# Tuning a helical minibinder against a DUF3225 protein

The target is a DUF3225 domain-containing protein from Hyphomicrobiales, possibly a single domain of the full protein. The site combines helix and strand surfaces carrying several arginines with loops rich in glycine and alanine.

Target sequence: MIEEIDNEETVAEVRDCFLRYNRALDAGDVDALNGFFWNSPATVRFGPGETLFGYDAIAGFRSNRWRGAGPARRIEEVVVTAYGRDVATTNALIRSGNGALSRQSQTWIRRPEGWRIAAAHVSAAPA

The starting minibinder, 71 residues long: MTEKKKELFLEILEELIEDFPETVPARFKVMKKRGLFNEEKYAEFVKQKYEFFVEDVEEALEKVLKLEDKQ

Modelled complex:
């Protein structure tokens, strides 16, 4: 039973992880990005042009698709919700330097090695 | 602006300031490591980060000023 929603310390930890993940996106740091994901066959990432089941697929995709420096990103909105102390979600609206809008959703789980993304979805926001 | 609103704003600003040292040098290193460094694209990225920082600061100030005082 989850009795505690949005424990202040837990929300702060996950918000920090989310910010660092987005900084890794801006840097184009593939190794750091892969490190945020849970190394498990159960981990998933869905995007506008990709459907990735398992960590190996996620890591392989980023290594093959990163072609240089994309535009900078700005977090326009973010909602962090913690369910107990070991599970959280982040949902965000992101604007790129070219003006495009996207939506990010991540499910974070606390692991012995730190917080990790277990599920992620990125979609384009409609014009 | 009340002292509590000033404190909140400065806390947000501190967080926003941390973004540059964590992203701008890292982008340079990643681009060089991958053989993708382009001076114009790097400068464009830095300019975009600066423009977004200004937007974030202005938005944070507006939000803090609109907060209703409790009690």
């Amino acid at each position: 039973m989850i009795e505690e929603i949005d424990n202040e310390e837990t929300v702060a930890e996950v918000r920090d992880c989310f910010l660092r993940y987005n900084r890794a996106l801006d840097a184009g740091d593939v190794d750091a990005l892969n490190g945020f994901f849970w190394n498990s066959p159960a981990t998933v990432r869905f995007g506008p042009g990709e459907t990735l089941f398992g960590y190996d697929a996620i890591a392989g995709f980023r290594s093959n698709r990163w072609r240089g420096a994309g535009p900078a990103r700005r977090i326009e909105e973010v909602v962090v919700t913690a369910y107990g102390r070991d599970v959280a979600t982040t949902n965000a609206l992101i604007r790129s330097g070219n003006g495009a809008l996207s939506r990010q959703s991540q499910t974070w789980i606390r692991r012995p090695e730190g917080w990790r993304i277990a599920a992620a979805h990125v979609s384009a926001a409609p014009a | 602006m009340t002292e509590k609103k000033k404190e909140l704003f400065l806390e947000i600003l501190e967080e926003l300031i941390e973004d540059f040292p964590e992203t701008v040098p890292a982008r340079f290193k990643v681009m060089k490591k991958r053989g993708l460094f382009n001076e114009e694209k790097y400068a464009e990225f830095v300019k975009q980060k600066y423009e977004f920082f200004v937007e974030d600061v202005e938005e944070a100030l507006e939000k803090v000023l609109k907060l209703e005082d409790k009690q």

All structures here, and every call on whether binding goes up or down, come from computation without experimental confirmation. Each mutant is built on, and compared with, the best design so far, which I call the template.

## Helix 1 and the target's loops

The first mutant combines E14→K and K32→V in the binder, and it ranks far lower than the starting design. Neither original residue has a steady contact with the target, yet the mutant cannot be placed reliably, so the contacts don't explain the drop. The starting design remains the template.

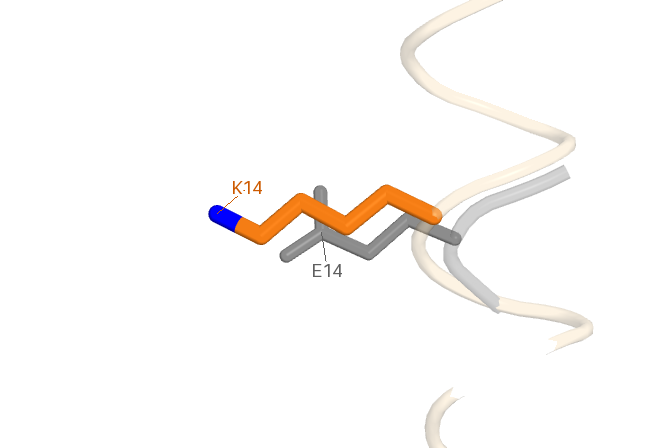
E14→K overlaid on the template's pose, with no target residue near enough to draw; close-ups show old side chains in gray, new ones in orange and target residues in blue. Only one of the repeated predictions is pictured each time, with dashes for its possible hydrogen bonds; the description keeps to bonds found in a majority of the models.

With E15→Y and R27→L, predicted binding is much weaker. In the template, binder E15 forms a salt bridge with target R15, while binder R27 hydrogen-bonds to the backbone of target D26 and G70 and lies against A27 and A69. Tyrosine lacks the charge and leucine has no side-chain donors. Either loss could be why no convincing complex emerges.

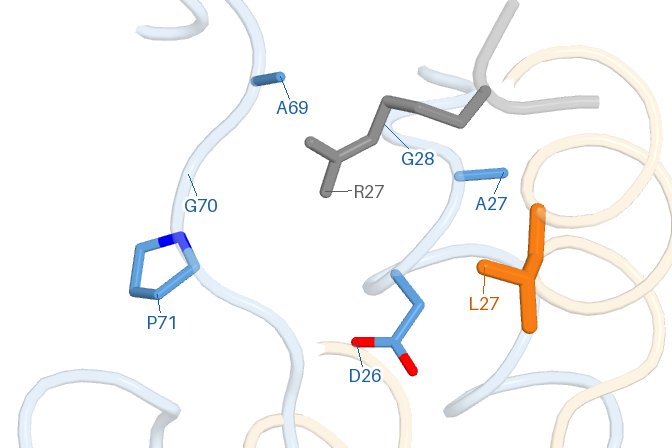
R27→L overlaid on the template's pose, with target D26, A27, A69 and G70.

Pairing D19→T with R27→M is expected to reduce affinity sharply. Binder D19 had a salt bridge with target R23, though it also sat near the like charge of target D26. Threonine removes both effects, and methionine keeps much of arginine's length without its hydrogen-bonding tip. The mutant's placement is uncertain, so its new contacts are unknown.

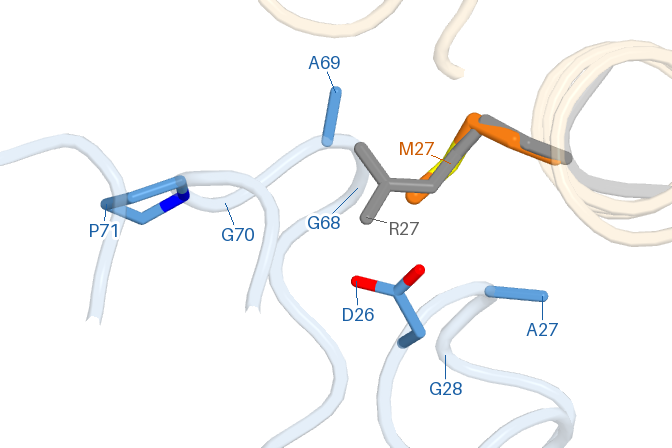
R27→M beside target D26, A27, A69 and G70.

The mutant carrying E7→K and V30→N ranks higher. Binder V30 rested against target G28, D29 and W66; asparagine stays against G28 and adds a hydrogen bond to the backbone of target A27. Nearby, binder L36 gains contact with target R67. An amide suits an exposed stretch of backbone, and position 7 makes no steady contact as either residue, so N30 is the likelier contributor, although it is not tested alone. Both mutations enter the template.

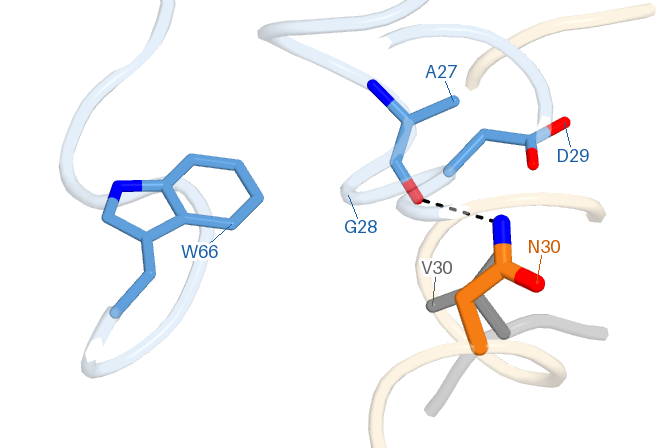
Binder V30→N with target A27, G28, D29 and W66.

## Helix 2 and the target's strands

F52→T together with E55→L makes predicted binding far weaker. Binder F52 spreads its ring across target A72, R73 and R74 and the neighbouring R95, S96 and G97, while binder E55 pairs with the charge of R74. Threonine is probably too small to cover that patch, and leucine cannot form the salt bridge. The model finds no dependable arrangement for this mutant.

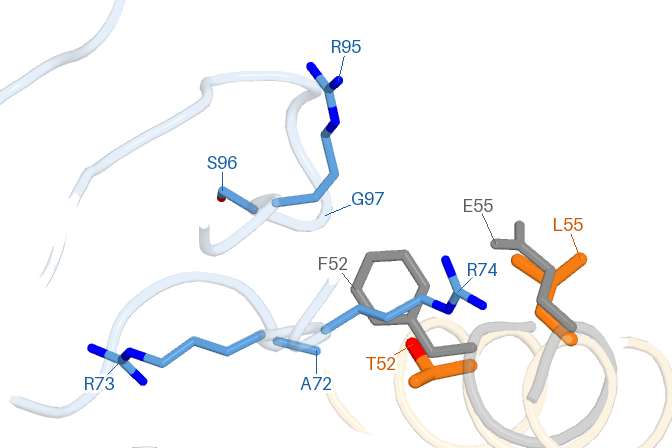
F52→T and E55→L overlaid on the template's pose, with target A72 to R74 and R95 to G97.

Q48→I with E59→D ranks far below the template. Binder Q48 sits against target P71 and G97 and hydrogen-bonds to the A72 backbone, and binder E59 forms a salt bridge with target R74. With no trustworthy structure for the mutant, I can only infer the cause: isoleucine gives up the polar group, and the shorter aspartate may struggle to reach R74.

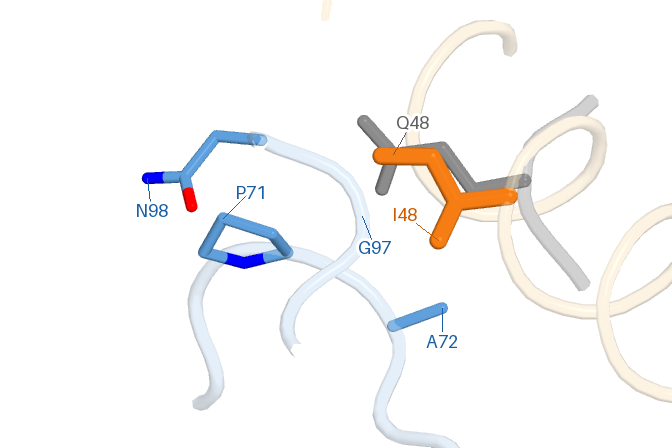
Q48→I overlaid on the template's pose, near target P71, A72, G97 and N98.

## Charged and aromatic contacts on both helices

Introducing D19→Q and D56→E is expected to reduce affinity. Binder D19 lay against target R23, which glutamine only grazes. Binder D56 had a salt bridge with target R74; glutamate touches that arginine without forming the bridge. Keeping the charge may not be enough when an extra methylene moves the carboxylate. New hydrogen bonds from binder R27 and R34 to the target backbone do not make up the difference.

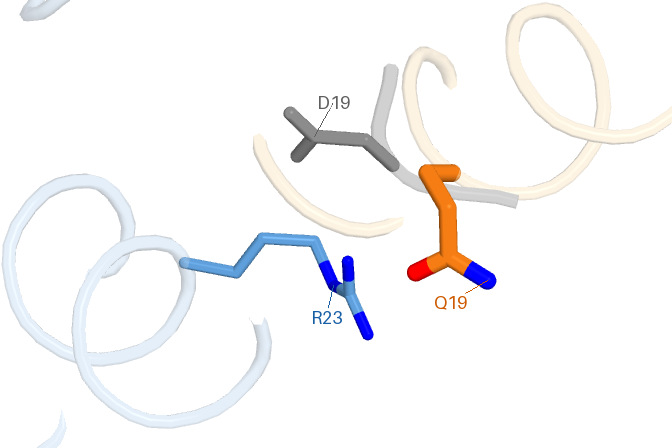
D19→Q next to target R23.

R34→A plus D56→S leaves predicted binding about the same. In the template, binder R34 touches target V30 and hydrogen-bonds to the W66 backbone, whereas alanine simply rests against W66. Serine replaces the salt bridge to target R74 with a hydrogen bond, and elsewhere binder E15 regains its bridge to target R15. Neither original side chain looks essential, perhaps because each small replacement keeps some contact. The template is unchanged.

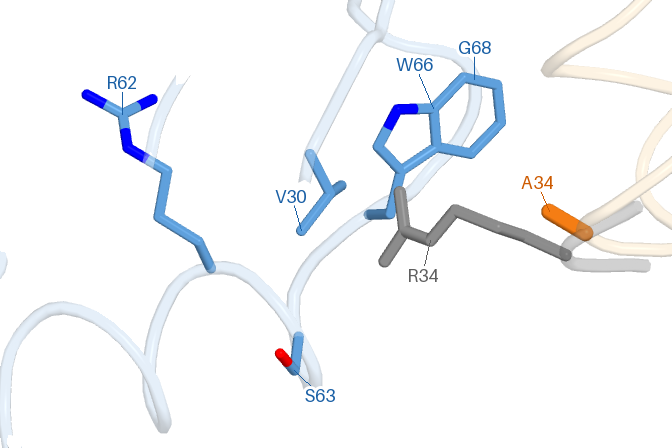
R34→A among target V30, R62, S63, W66 and G68.

Combining R34→S with F52→K gives a mutant that ranks far lower. It has no well-defined position on the target, having lost both the arginine that bonded to target W66 and the ring that covered the strands. Since a small residue was just tolerated at binder position 34, suspicion falls on K52, which would bring a positive charge close to target R73, R74 and R95.

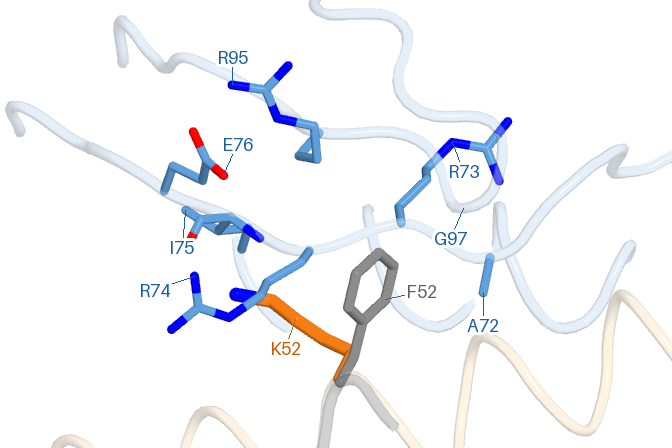
F52→K overlaid on the template's pose, with target A72, R73, R74, E76 and R95.

Predicted binding is weaker for D19→E with R34→F. Binder E19 still touches target R23 but comes near the negative charge of target D26. Binder F34 keeps the contact with target V30 and loses the hydrogen bond to W66. Binder R27 and M31 also lose contact with target A69 and G68, respectively, so charge repulsion and a looser fit on the loop are both plausible causes.

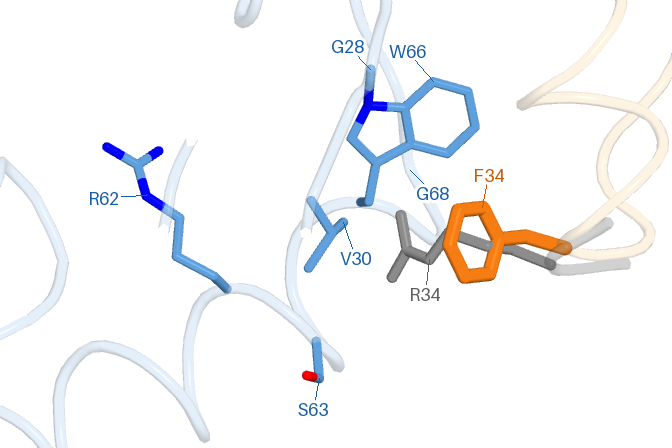
R34→F with target G28, V30, W66 and G68.

F45→N and F52→K together are expected to reduce affinity greatly. Binder F45 normally lies against target D26 and A72, so this pair strips helix 2 of both its interface rings, and the resulting complex is too uncertain to interpret. Lost nonpolar packing is a reasonable guess, but K52 has already appeared in a steep drop, so this says little about F45 alone.

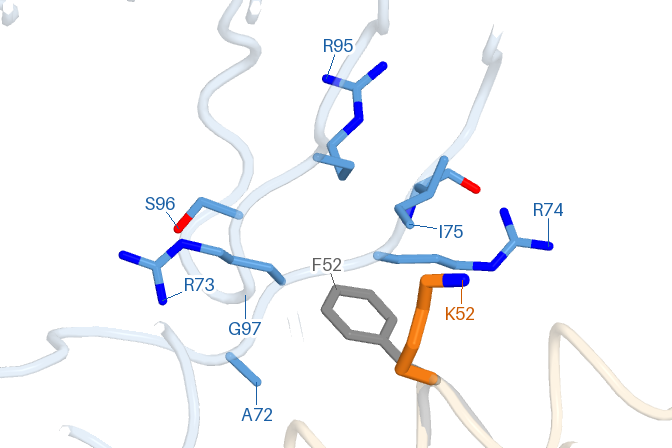
F52→K overlaid on the template's pose, facing target A72 to I75 and R95 to G97.

The R27→L, R34→Y mutant ranks lower. Leucine fits against target A27, W66 and A69, and tyrosine against target V30 and W66, but the arginines' hydrogen bonds to the backbone of D26, G70 and W66 disappear. Binder M31 and L36 also gather around W66, and binder K33 gains a salt bridge with target D31. The added contacts seem to be a poor trade for those hydrogen bonds.

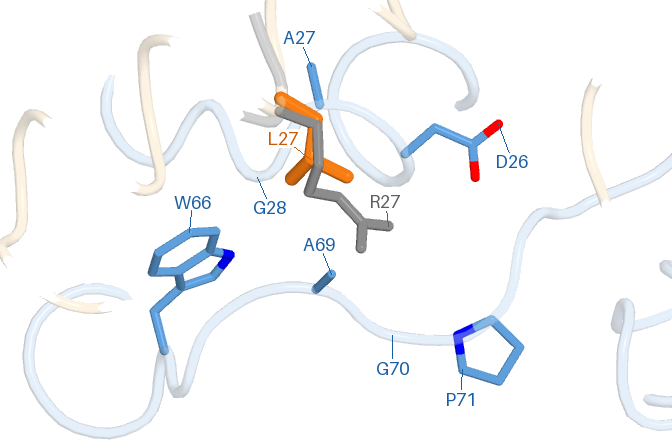
R27→L with target D26, A27, W66, A69 and G70.

With Q48→M and F52→Q, predicted binding becomes much weaker. Methionine touches target A72 and G97 but loses the contact with P71 and the hydrogen bond to the A72 backbone. Glutamine at binder position 52 reaches only target R74, a small part of what the ring covered. This supports the idea that the patch favors a broad, flat side chain, although the mutation at 48 may share the blame.

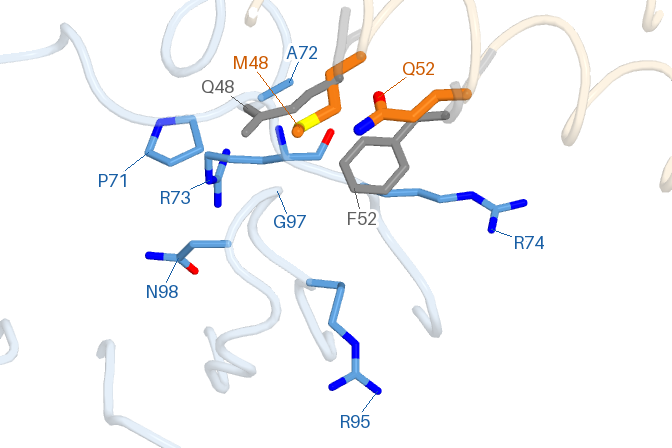
F52→Q and Q48→M with target P71 to R74, R95, G97 and N98.

## Around the rim

E18→R with E51→A ranks about level with the template, and neither is kept. Binder E18 had a salt bridge with target R23, whereas arginine finds no lasting partner; position 51 has none before or after. Binder E55 gains a bridge to target R95 while approaching the like charge of target E76. These shifts may be minor or may offset one another.

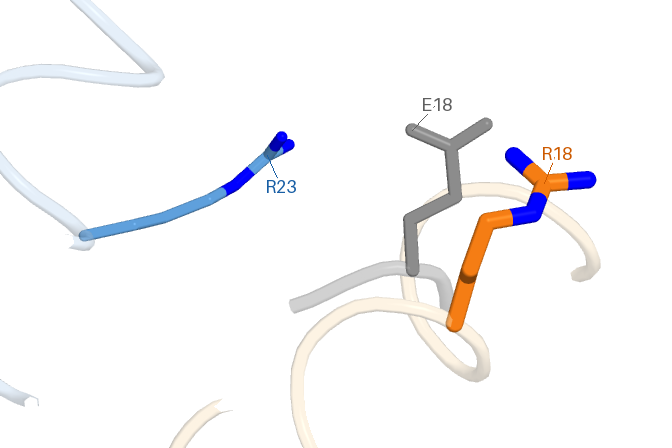
E18→R near target R23.

P21→S and F28→L are expected to enhance affinity. Neither binder position makes steady contact with the target, before or after. Elsewhere, binder R34 gains a hydrogen bond to the backbone of target R67 and binder E55 settles against target R74, while binder E15 and M31 lose contacts with target R23 and G68. Proline disrupts helical hydrogen bonding, so replacing it may let helix 1 sit more favorably, but leucine could also alter the binder's own packing. Both mutations join the template.

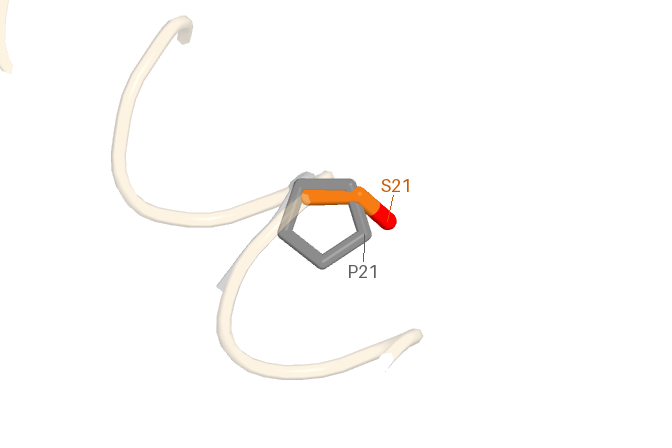
P21→S, with no target residue close enough to draw.

## The binder's loop and the flanking helices

Predicted binding is essentially unchanged by E15→Y and L36→Q. Binder E15 now only brushes target R23, and tyrosine makes similarly faint contact with target L19 and R23. In the binder's loop, Q36 exchanges leucine's packing against target R67 for a hydrogen bond to its backbone, while binder R34 loses its own bond there. The template stays, and the tolerance of Y15 suggests that R27→L drove the earlier drop when those two were paired.

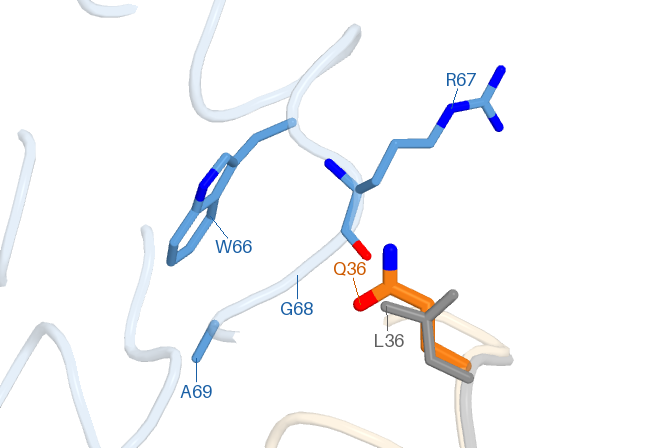
L36→Q beside target W66, R67, G68 and A69.

R27→L combined with D56→Q ranks lower. Leucine preserves the contacts with target A27 and A69 but not the hydrogen bonds to the D26 and G70 backbone. Glutamine touches target R74 without a salt bridge, and the template's newly gained R34 and E55 contacts vanish. Either mutation may contribute, and neither is carried forward.

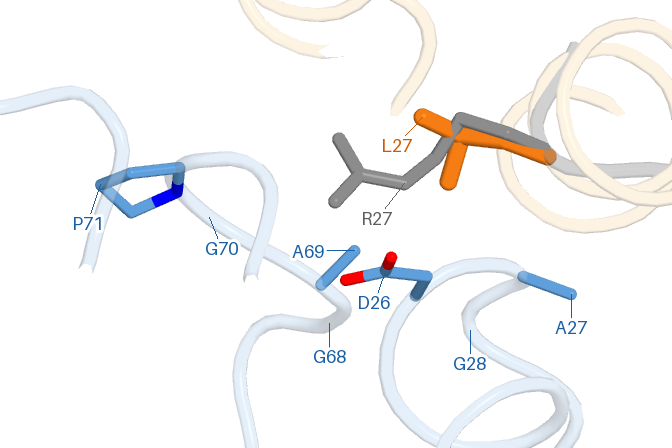
R27→L with target D26, A27, G68, A69 and G70.

## What this target wants

The best design carries E7→K, P21→S, F28→L and V30→N. It ranks far higher than the start, and its interface is predicted with confidence.

Its sequence: MTEKKKKLFLEILEELIEDFSETVPARLKNMKKRGLFNEEKYAEFVKQKYEFFVEDVEEALEKVLKLEDKQ

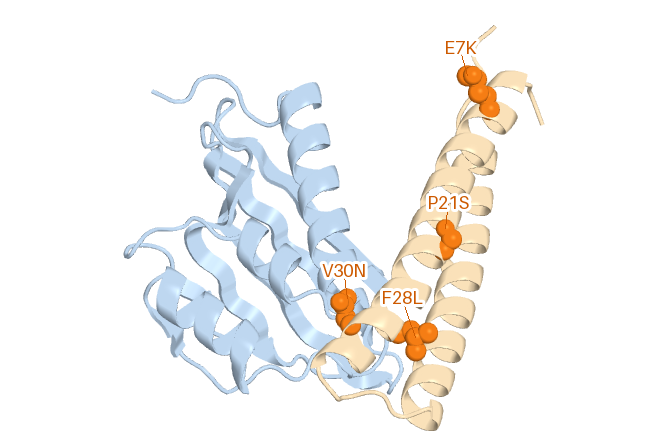
The final complex, with the target in pale blue, the binder in pale orange and the side chains that differ from the start as orange spheres.

On helix 1, the predictions favor side chains that hydrogen-bond to the target's backbone: arginine at 27 for target D26 and G70, and asparagine at 30 for target A27. Binder D19 adds a salt bridge with target R23. Away from the interface, they favor S21 and L28 as a pair.

On helix 2, they favor phenylalanine at 52 across the target's strands, with binder F45 and Q48 meeting target A72 and the acidic E55, D56 and E59 surrounding target R74. There appears to be some freedom at binder positions 15, 18, 36 and 51, and alanine at 34 with serine at 56 is tolerated.

Because mutations came in pairs, advice on single positions is inferred. With that caveat, the predictions argue against small, polar or positive residues at 52, nonpolar replacements at 27 or 48, aromatic rings at 34, and longer side chains at 19 or 56.